Q: The target is the general stress protein CsbD from a Betaproteobacteria bacterium: MEWHRIAGDWQHFKGNALRHWRRLTAEQVDAIAGKRAELASEIQQAYRLSSEQAEKQLTAWQQAQKERQPLK

The starting binder is an antibody Fv, numbered sequentially along each chain: VH: EVQLQQSGAELVKPGSSVKISCKTSGDTFTDLFMNWVKQSHGKSLEWIGNIDAEDGYTRYNQKFKGKATLTVDKSSSTAYIQLNSLTSEDSAVYYCARAGILDDRTGSRVMDYWGQGTTLTVSS VL: DIVMTQSPASLSASVGDTVTITCRASEFISNYLTWYQQKQGGSPQLLVYAASNLADAVPSRFSGSGSGTQFSLKINRLQPEDFGTYYCQHTVSGLSAFGGGTKLEIK

A model of the two together, with the target as the first chain:
């Protein structure tokens, strides 16, 4: 799923993010307001990850959100 | 129905340690953070800390670091608080309170169910 | 360290009255404020979350409002079962603190 779709419906997707990254709080996730770089930064800080590790998690999570199924 | 059942009242001497349990039933234990709260007689609530029931990650109020240790046992759906080097200032009621996300739009983890409390009396 | 200041510390009121309890945060907490009710001899119970959302089974005579640093809990048409102590709480960066409490007593 393209990030602009996630950012455009952040109220829906922030709940998915909070259930996935349990160390983040609602206050933190609201403050990032759908900005991908800021979410990556919060993940990195909360889990003590490198930027590469945080990006891997965020990319995988992004691809799992409302991902289109390929036609047969 | 969600229930949190705490272990019974404790009367102990200064310098000892105590471990209070909080058993959860009626919900998925690993979906929750378990919070611990102290209430001294006639006083306000103090947040001690919480623990992620899934992976054991803890957060502590700085005031209680070294005093309190939070643990979980997933197989019994039970959370624990251990209090060390007890003094009369530790005499209080101790509550467990679970927190999950009630509403995805808010995303807040709030203490929606509380245990009955465990009275700890530390007397010389 | 975010300090929560509740006022008043105690309040006497009659059944049927409308009362308002306030909570002030020392720093911006957006709307991440929770209200709890504790009746004498009981555990705290969730009343309001995210400043204005009523918990399940809470009567509509309760309402929460505010954002930022100033918050209020209003109780319309006070009932005998509403007497007890009310606490506000914040959660910021995974930490939490309670206000000092407001004891609501029958006049």
């Amino acid at each position: 799923m393209e990030w602009h779709r996630i950012a455009g419906d952040w109220q829906h997707f922030k709940g998915n993010a909070l259930r996935h990254w349990r160390r983040l709080t609602a206050e933190q996730v609201d403050a990032i307001a759908g900005k991908r770089a800021e979410l990556a930064s919060e993940i990195q800080q909360a889990y003590r990850l490198s930027s590469e590790q945080a990006e891997k998690q965020l990319t995988a999570w992004q691809q799992a959100q409302k991902e289109r199924q390929p036609l047969k | 129905e969600v229930q949190l059942q705490q272990s019974g009242a404790e009367l102990v001497k200064p310098g000892s340690s105590v471990k209070i349990s909080c058993k959860t039933s009626g919900d998925t234990f690993t979906d929750l953070f378990m919070n611990w709260v102290k209430q001294s007689h006639g006083k306000s609530l103090e947040w001690i800390g919480n623990i992620d029931a899934e992976d054991g990650y803890t957060r502590y109020n700085q005031k209680f670091k070294g005093k309190a240790t939070l643990t979980v046992d997933k197989s019994s759906s039970t959370a624990y608080i251990q209090l060390n080097s007890l003094t009369s200032e530790d005499s209080a009621v101790y509550y467990c309170a679970r927190a999950g996300i009630l509403d995805d739009r808010t995303g807040s983890r709030v203490m929606d169910y509380w245990g009955q409390g465990t009275t700890l009396t530390v007397s010389s | 360290d975010i300090v929560m200041t509740q006022s008043p510390a105690s309040l006497s009121a009659s059944v049927g009255d409308t009362v308002t309890i306030t909570c002030r945060a020392s720093e911006f907490i957006s709307n991440y404020l929770t209200w709890y009710q504790q009746k004498q001899g009981g555990s705290p119970q969730l009343l309001v979350y995210a400043a204005s959302n009523l918990a399940d089974a809470v009567p509509s005579r309760f309402s929460g409002s505010g954002s930022g640093t100033q918050f209020s809990l209003k109780i319309n048409r006070l009932q005998p079962e509403d007497f007890g102590t009310y606490y506000c709480q914040h959660t910021v960066s995974g930490l939490s603190a309670f206000g000092g409490g407001t004891k609501l007593e029958i006049k």

Where do they meet?

A: On a largely helical stretch of the target from Gln11 to Asp30, with a loop carrying Arg22 and Arg23. The heavy chain faces those arginines and target Lys14, Leu18 and Arg19, while the light chain meets target Ala26, Glu27 and Asp30. All structures and binding effects here come from computation, not measurement.

Q: The first round combines heavy T30Y, F33L and R109S. All sit by target Arg22: in CDR-H1, Thr30's backbone hydrogen-bonds to it and Phe33 rests against it, while Arg109 in CDR-H3 brings a like charge close. What happens?

A: Predicted affinity falls sharply, so the starting design stays. No reliable pose emerges. Leucine may cover an arginine less well than an aromatic ring does, but the changes cannot be separated.

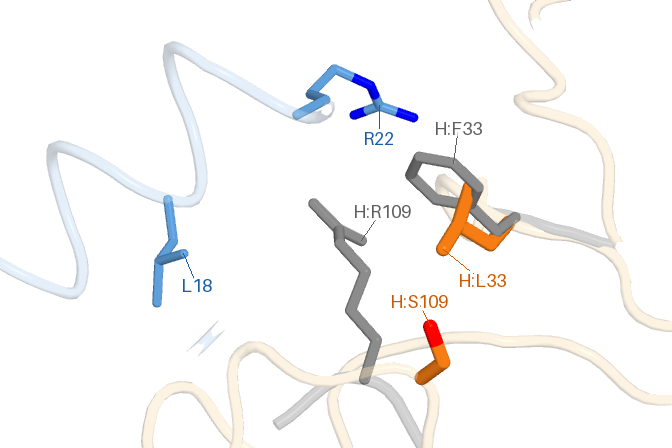
Heavy R109S and F33L laid onto the earlier pose, with old side chains gray, new ones orange, and target Leu18 and Arg22 blue. These views use one predicted model apiece and draw its polar contacts as dashes; only those that persist from model to model count as bonds in the text.

Q: What about heavy R105S in CDR-H3, where the arginine's backbone hydrogen-bonds to target Lys14?

A: It is a poorer predicted binder, with an uncertain pose. Serine has the same backbone groups, so that bond alone does not explain the loss.

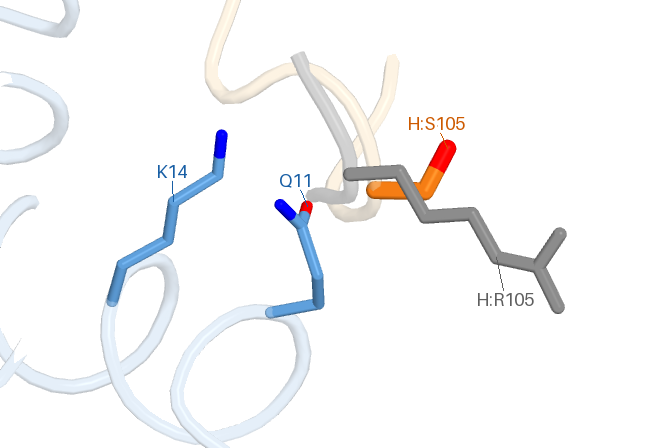
Heavy R105S laid onto the earlier pose, beside target Gln11 and Lys14.

Q: In CDR-H2, heavy Tyr57 lies against target Arg23, and heavy Arg59 hydrogen-bonds to that residue's backbone. How do Y57R and R59V fare?

A: They come out behind in the prediction and cannot be placed reliably. Valine's side chain cannot hydrogen-bond, and the new arginine may repel target Arg23.

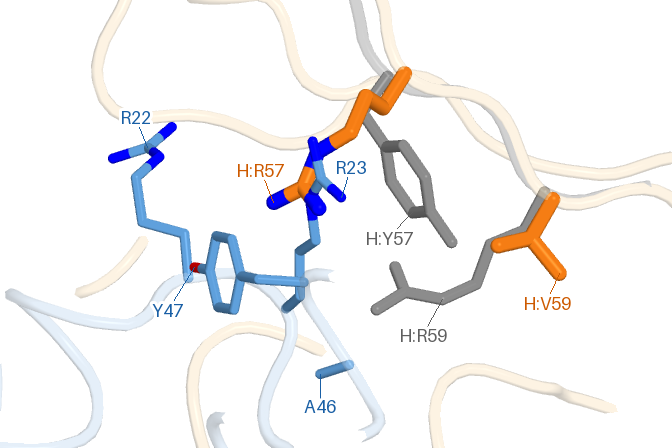
Heavy Y57R and R59V laid onto the earlier pose, with target Arg22, Arg23, Ala46 and Tyr47.

Q: And heavy T30Q, F33R and Y57K? Thr30 and Phe33 contact target Arg22, and Tyr57 contacts target Arg23.

A: That is a large predicted loss, with no dependable pose. Trading aromatic rings for positive charges beside target arginines probably costs packing and adds repulsion.

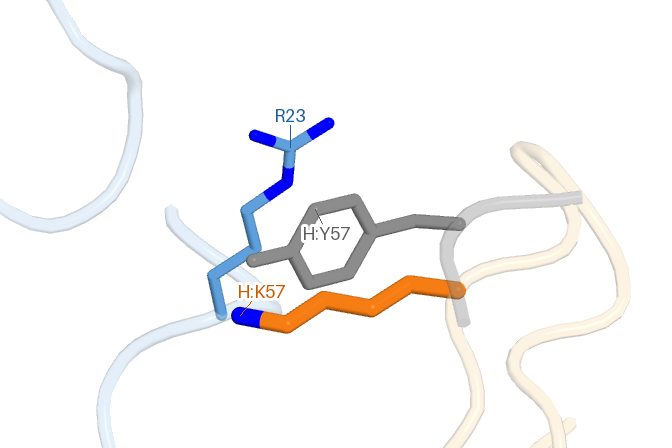
Heavy Y57K beside target Arg23.

Q: Next come heavy Y57E, again beside target Arg23, and light Y32V. In CDR-L1, Tyr32 rests on target Ala26 and Glu27 and hydrogen-bonds to target Asp30 and the Ala26 backbone. The result?

A: The pair scores below the start, and its placement is unclear. Glutamate could complement the arginine, but losing both rings and light Tyr32's hydroxyl may outweigh that.

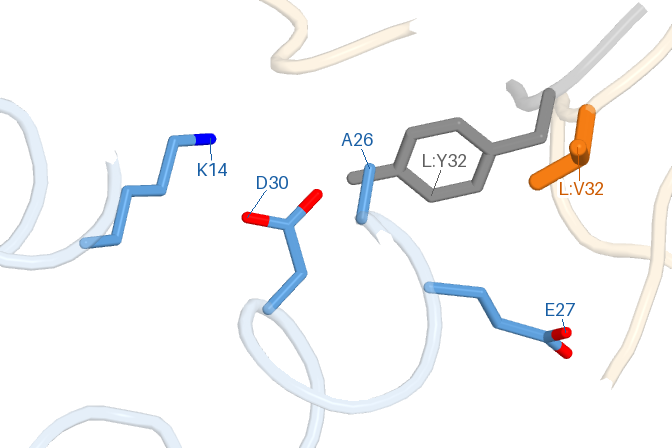
Light Y32V with target Lys14, Ala26, Glu27 and Asp30.

Q: Light Val92, in CDR-L3, only grazes target Glu27. What does V92Y do?

A: Predicted affinity rises, making this the best design so far. Tyrosine lies against target Glu27, probably covering surface that valine hardly reaches. The backbones of heavy Asp31 and Leu32 also gain hydrogen bonds to target Arg22.

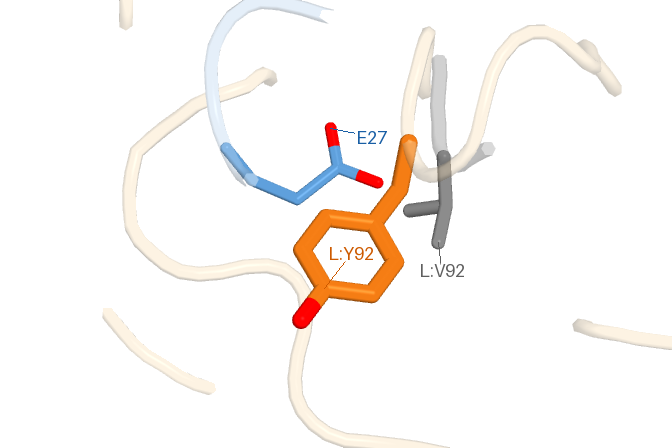
Light V92Y beside target Glu27, with the old binder laid onto the new pose.

Q: On that design, what about heavy R59V and R105Y? Arg59 bonds to the backbone of target Arg23, and Arg105's own backbone bonds to target Lys14.

A: They give a predicted loss and are dropped. Tyr105 keeps the backbone bond and packs against target Gln11 and His12, but Val59 makes no lasting contact. Its missing hydrogen bond is a plausible cause, though it is not isolated.

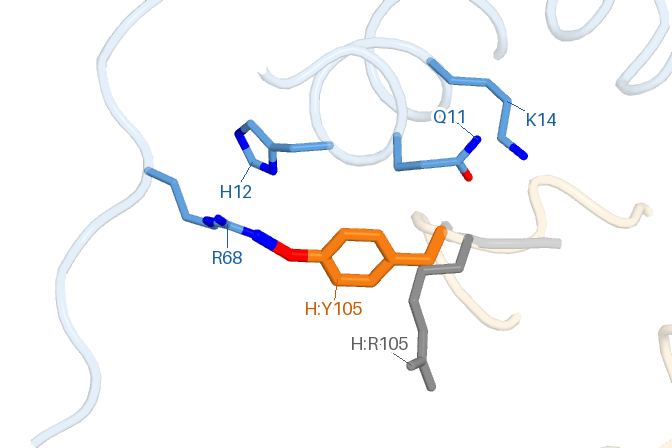
Heavy R105Y with target Gln11, His12, Lys14 and Arg68.

Q: Heavy Arg109 holds its positive charge near target Arg22. How does R109I do alone?

A: It is a much poorer predicted binder. Isoleucine has no stable contact with the target. Heavy Leu32 loses its bond to target Arg22, heavy Asp52 its packing there, and heavy Asp104 its packing against target Gly15. Despite the like charge, Arg109 seems to support the surrounding interface.

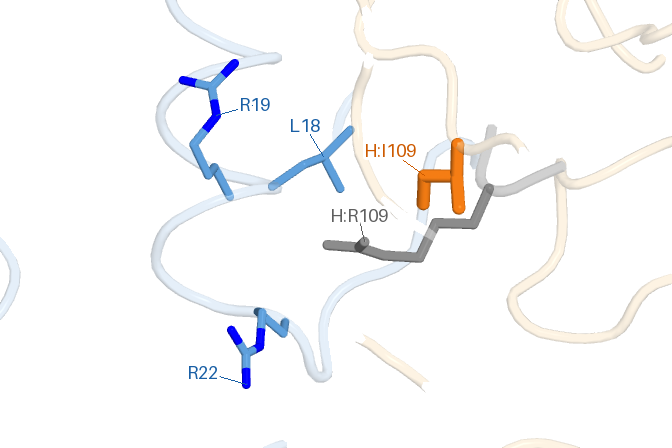
Heavy R109I with target Leu18, Arg19 and Arg22.

Q: What of heavy D55W, Y57Q and G107Q? Asp55 forms a salt bridge with target Arg23, Tyr57 lies against it, and Gly107 in CDR-H3 brushes target Leu18 and Ala26.

A: The variant falls far behind in the prediction and has no clear pose. Removing both the charge partner and the ring at target Arg23 may be responsible, and glutamine could crowd heavy position 107.

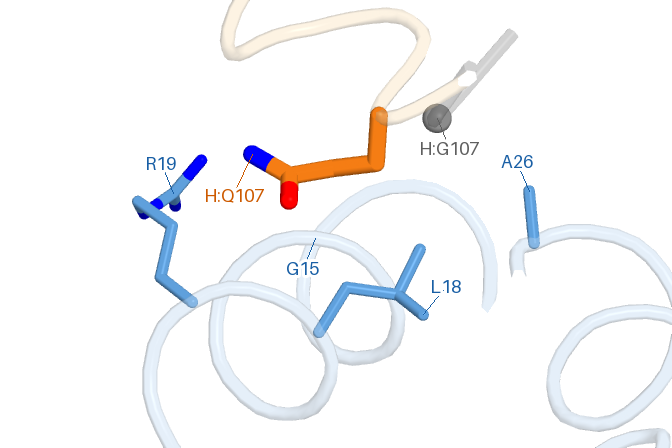
Heavy G107Q with target Gly15, Leu18, Arg19 and Ala26.

Q: And heavy T30E with Y57K, changing the residue whose backbone bonds to target Arg22 and the ring on target Arg23?

A: Predicted affinity falls. Glu30 keeps the backbone bond, but Lys57 has no steady partner, and heavy Arg105 loses its bond to target Lys14. Every replacement of Tyr57 comes in a losing variant, which suggests the ring matters, though other changes always accompany it.

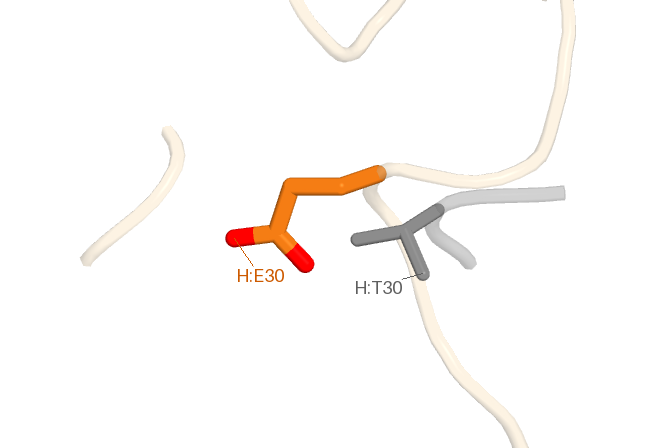
Heavy T30E, with no target residue near enough to draw.

Q: Heavy Ile101, in CDR-H3, sits against target Leu18 and Arg19. What does I101L do?

A: It scores about level with the best design so far, so isoleucine stays. Leucine touches the same residues, suggesting that a hydrophobic side chain of this size serves with either branching.

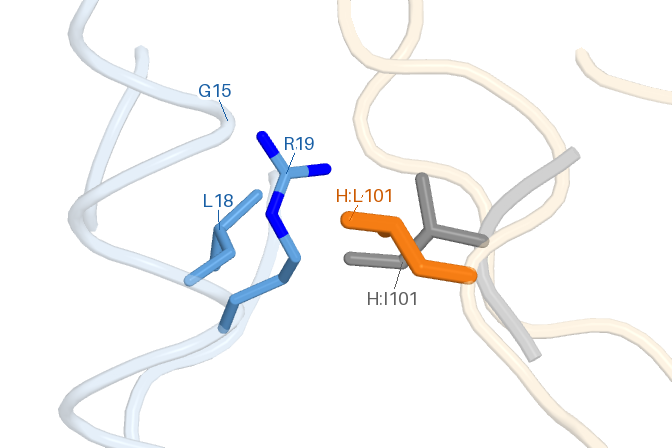
Heavy I101L with target Gly15, Leu18 and Arg19.

Q: How about heavy D52N and light Y92R? Asp52, in CDR-H2, packs and forms a salt bridge with target Arg22, while Tyr92 covers target Glu27.

A: The predicted loss is large, and the pose is unresolved. Asparagine lacks the charge for the salt bridge, and any attraction between the new arginine and target Glu27 apparently cannot make up for what is removed.

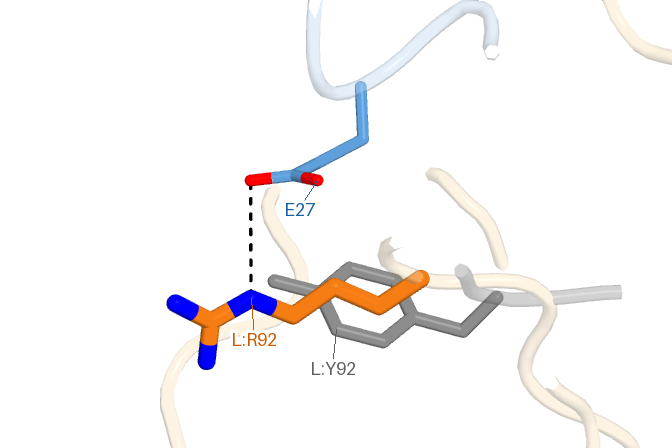
Light Y92R beside target Glu27.

Q: The next round pairs heavy T30D and G107A. Thr30's backbone bonds to target Arg22, and Gly107 lightly touches target Leu18 and Ala26. What follows?

A: It comes out ahead in the prediction, and both changes are kept. The pose shifts: heavy Ala107 meets target Gly15, while heavy Asp30 has no lasting contact. Heavy Asp31 trades its backbone bond to target Arg22 for a salt bridge, and light Tyr92 gains a backbone bond with target Ala26. Either the added methyl or the new charge pairing might explain the gain.

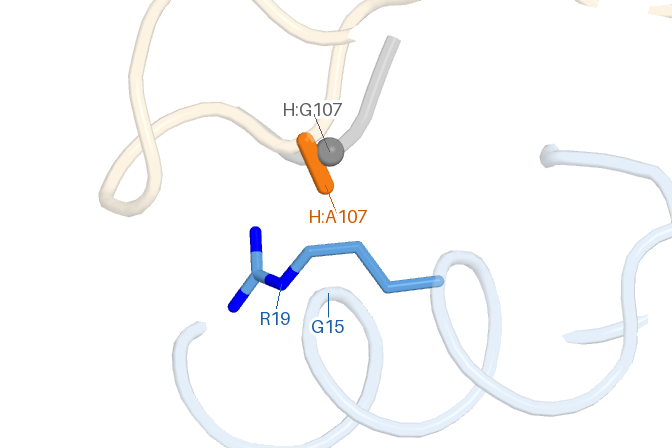
Heavy G107A with target Gly15 and Arg19, the old binder laid onto the new pose.

Q: What about heavy D55Y and R59K? Asp55 pairs with the charge of target Arg23, and Arg59 bonds to its backbone.

A: Predicted affinity drops steeply. In a shifted pose, Tyr55 lies against target Arg22 and Lys59 just grazes target Thr25. Neither holds target Arg23, which probably accounts for the loss.

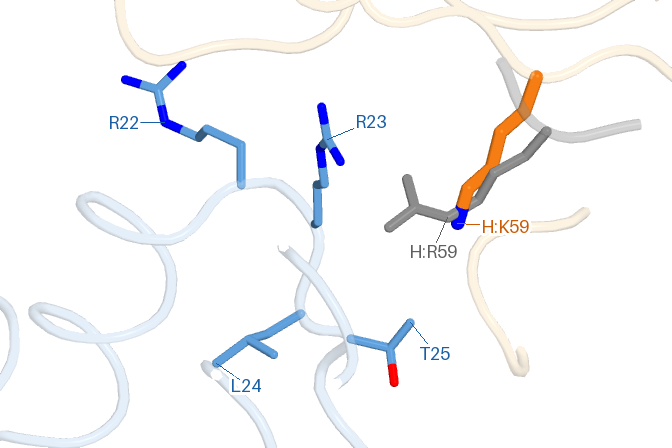
Heavy R59K with target Arg22, Arg23, Leu24 and Thr25.

Q: And heavy D55W with light Y32R and S93W? Asp55 bridges to target Arg23, light Tyr32 rests on target Ala26, and Ser93 in CDR-L3 brushes target Thr25 and Glu27.

A: This scores far below the best design so far, without a trustworthy pose. The lost salt bridge, the lost tyrosine and the bulky tryptophans could each contribute.

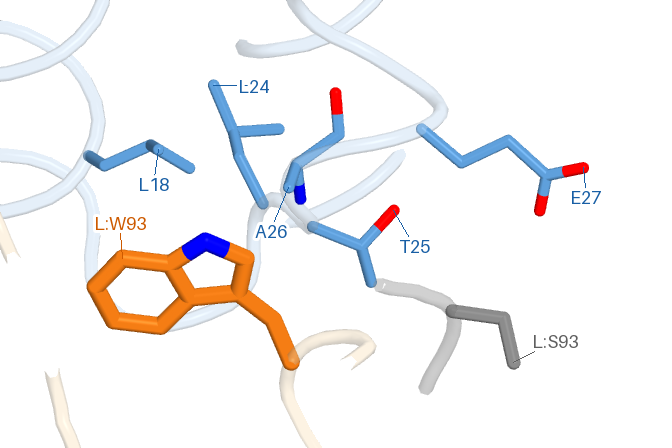
Light S93W laid onto the earlier pose, with target Leu18, Leu24, Thr25, Ala26 and Glu27.

Q: How do heavy D30K and L32Y fare with light S30N? Heavy Asp30 has no stable contact, Leu32's backbone bonds to target Arg22, and Ser30 in CDR-L1 hardly reaches target Lys14 and Asp30.

A: They make a better predicted binder and are carried forward. Light Asn30 hydrogen-bonds to target Asp30, plausibly because its amide reaches farther than serine's hydroxyl. Heavy Lys30's backbone bonds to target Arg22, while heavy Tyr32 makes no steady contact. Target Arg19 gains a hydrogen bond from heavy Ile101's backbone and a salt bridge with heavy Asp104. No single change can take the credit.

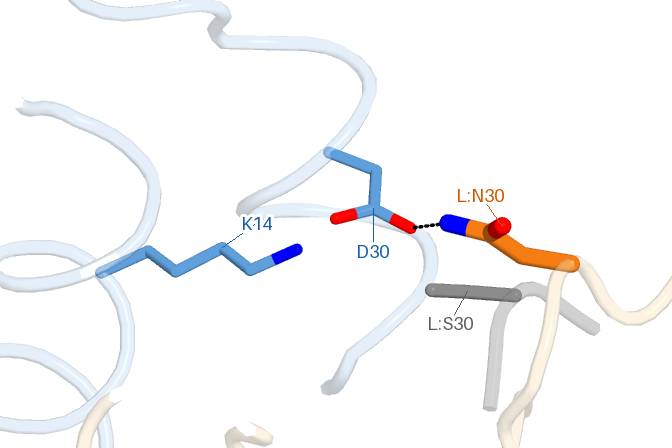
Light S30N with target Lys14 and Asp30.

Q: What of heavy D31N and D104L with light Y92E? Asp31 now grazes target Arg22, Asp104 bridges to target Arg19, and Tyr92 meets target Glu27 through packing and a backbone bond.

A: They bring a large predicted loss, and no pose is convincing. Leucine cannot keep the salt bridge, and glutamate probably repels target Glu27.

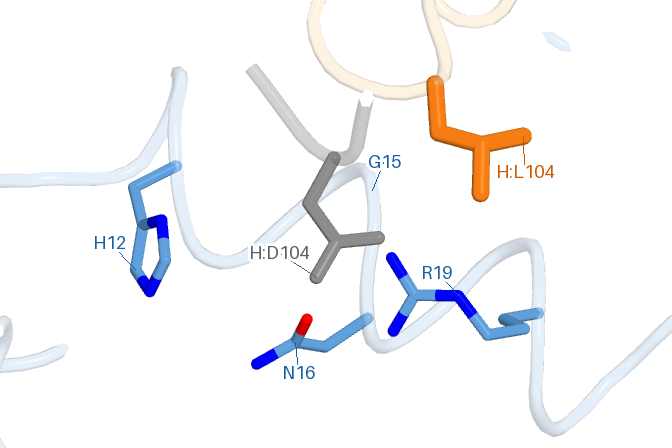
Heavy D104L with target His12, Gly15, Asn16 and Arg19.

Q: Heavy Ala107 now rests against target Lys14. What does A107W do?

A: It comes out far behind in the prediction. Tryptophan spreads over target Gln11, Lys14, Gly15 and Leu18, but heavy Ile101 loses its bond to target Arg19, and heavy Arg105 and Arg109 lose their packing against target His12 and Leu18, respectively. The bulk probably displaces the rest of CDR-H3.

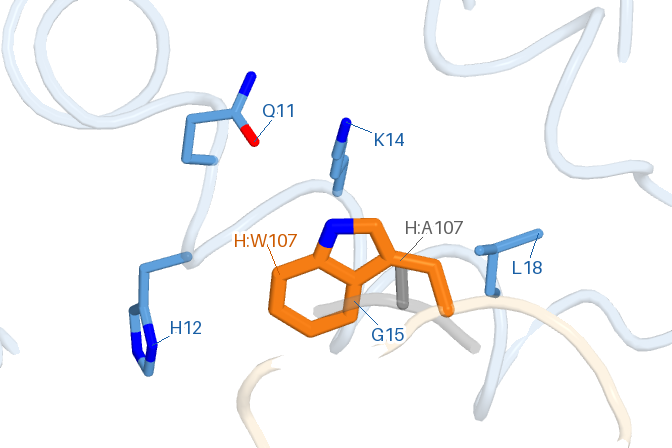
Heavy A107W with target Gln11, His12, Lys14, Gly15 and Leu18.

Q: Which design is best overall?

A: The one carrying heavy T30K, L32Y and G107A with light S30N and V92Y. It is a far better predicted binder than the start, with a confidently modelled interface: VH: EVQLQQSGAELVKPGSSVKISCKTSGDTFKDYFMNWVKQSHGKSLEWIGNIDAEDGYTRYNQKFKGKATLTVDKSSSTAYIQLNSLTSEDSAVYYCARAGILDDRTASRVMDYWGQGTTLTVSS VL: DIVMTQSPASLSASVGDTVTITCRASEFINNYLTWYQQKQGGSPQLLVYAASNLADAVPSRFSGSGSGTQFSLKINRLQPEDFGTYYCQHTYSGLSAFGGGTKLEIK

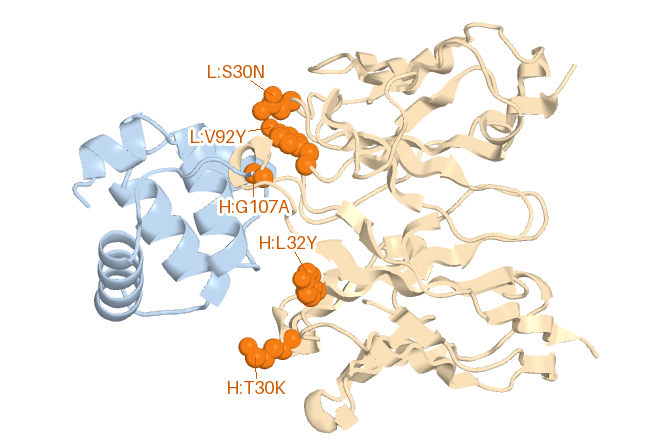
The final complex, with the target pale blue, the binder pale orange and side chains that differ from the start as orange spheres.

Q: So what does this target want from a binder?

A: The predictions favor acids facing its arginines: heavy Asp52 at target Arg22, heavy Asp55 at target Arg23 and heavy Asp104 at target Arg19. The rings of heavy Phe33 and Tyr57 lie against the first two arginines. Support for these comes from contacts and combined changes.

Single changes favor arginine at heavy 105 and especially 109, which in the final model hydrogen-bonds to the backbones of target Leu18, Arg22 and Leu24. Heavy Arg59 similarly holds the backbone of target Arg23. Heavy 101 takes isoleucine or leucine, and heavy 107 suits a small residue such as alanine. On the light chain, the predictions favor Tyr92 against target Glu27, and Tyr32 and Asn30 hydrogen-bonding to target Asp30.

They disfavor variants that remove those salt bridges, trade the contacting rings for charges or put bulk at heavy 107. More contact at one position is no predicted gain if it costs the neighbours theirs.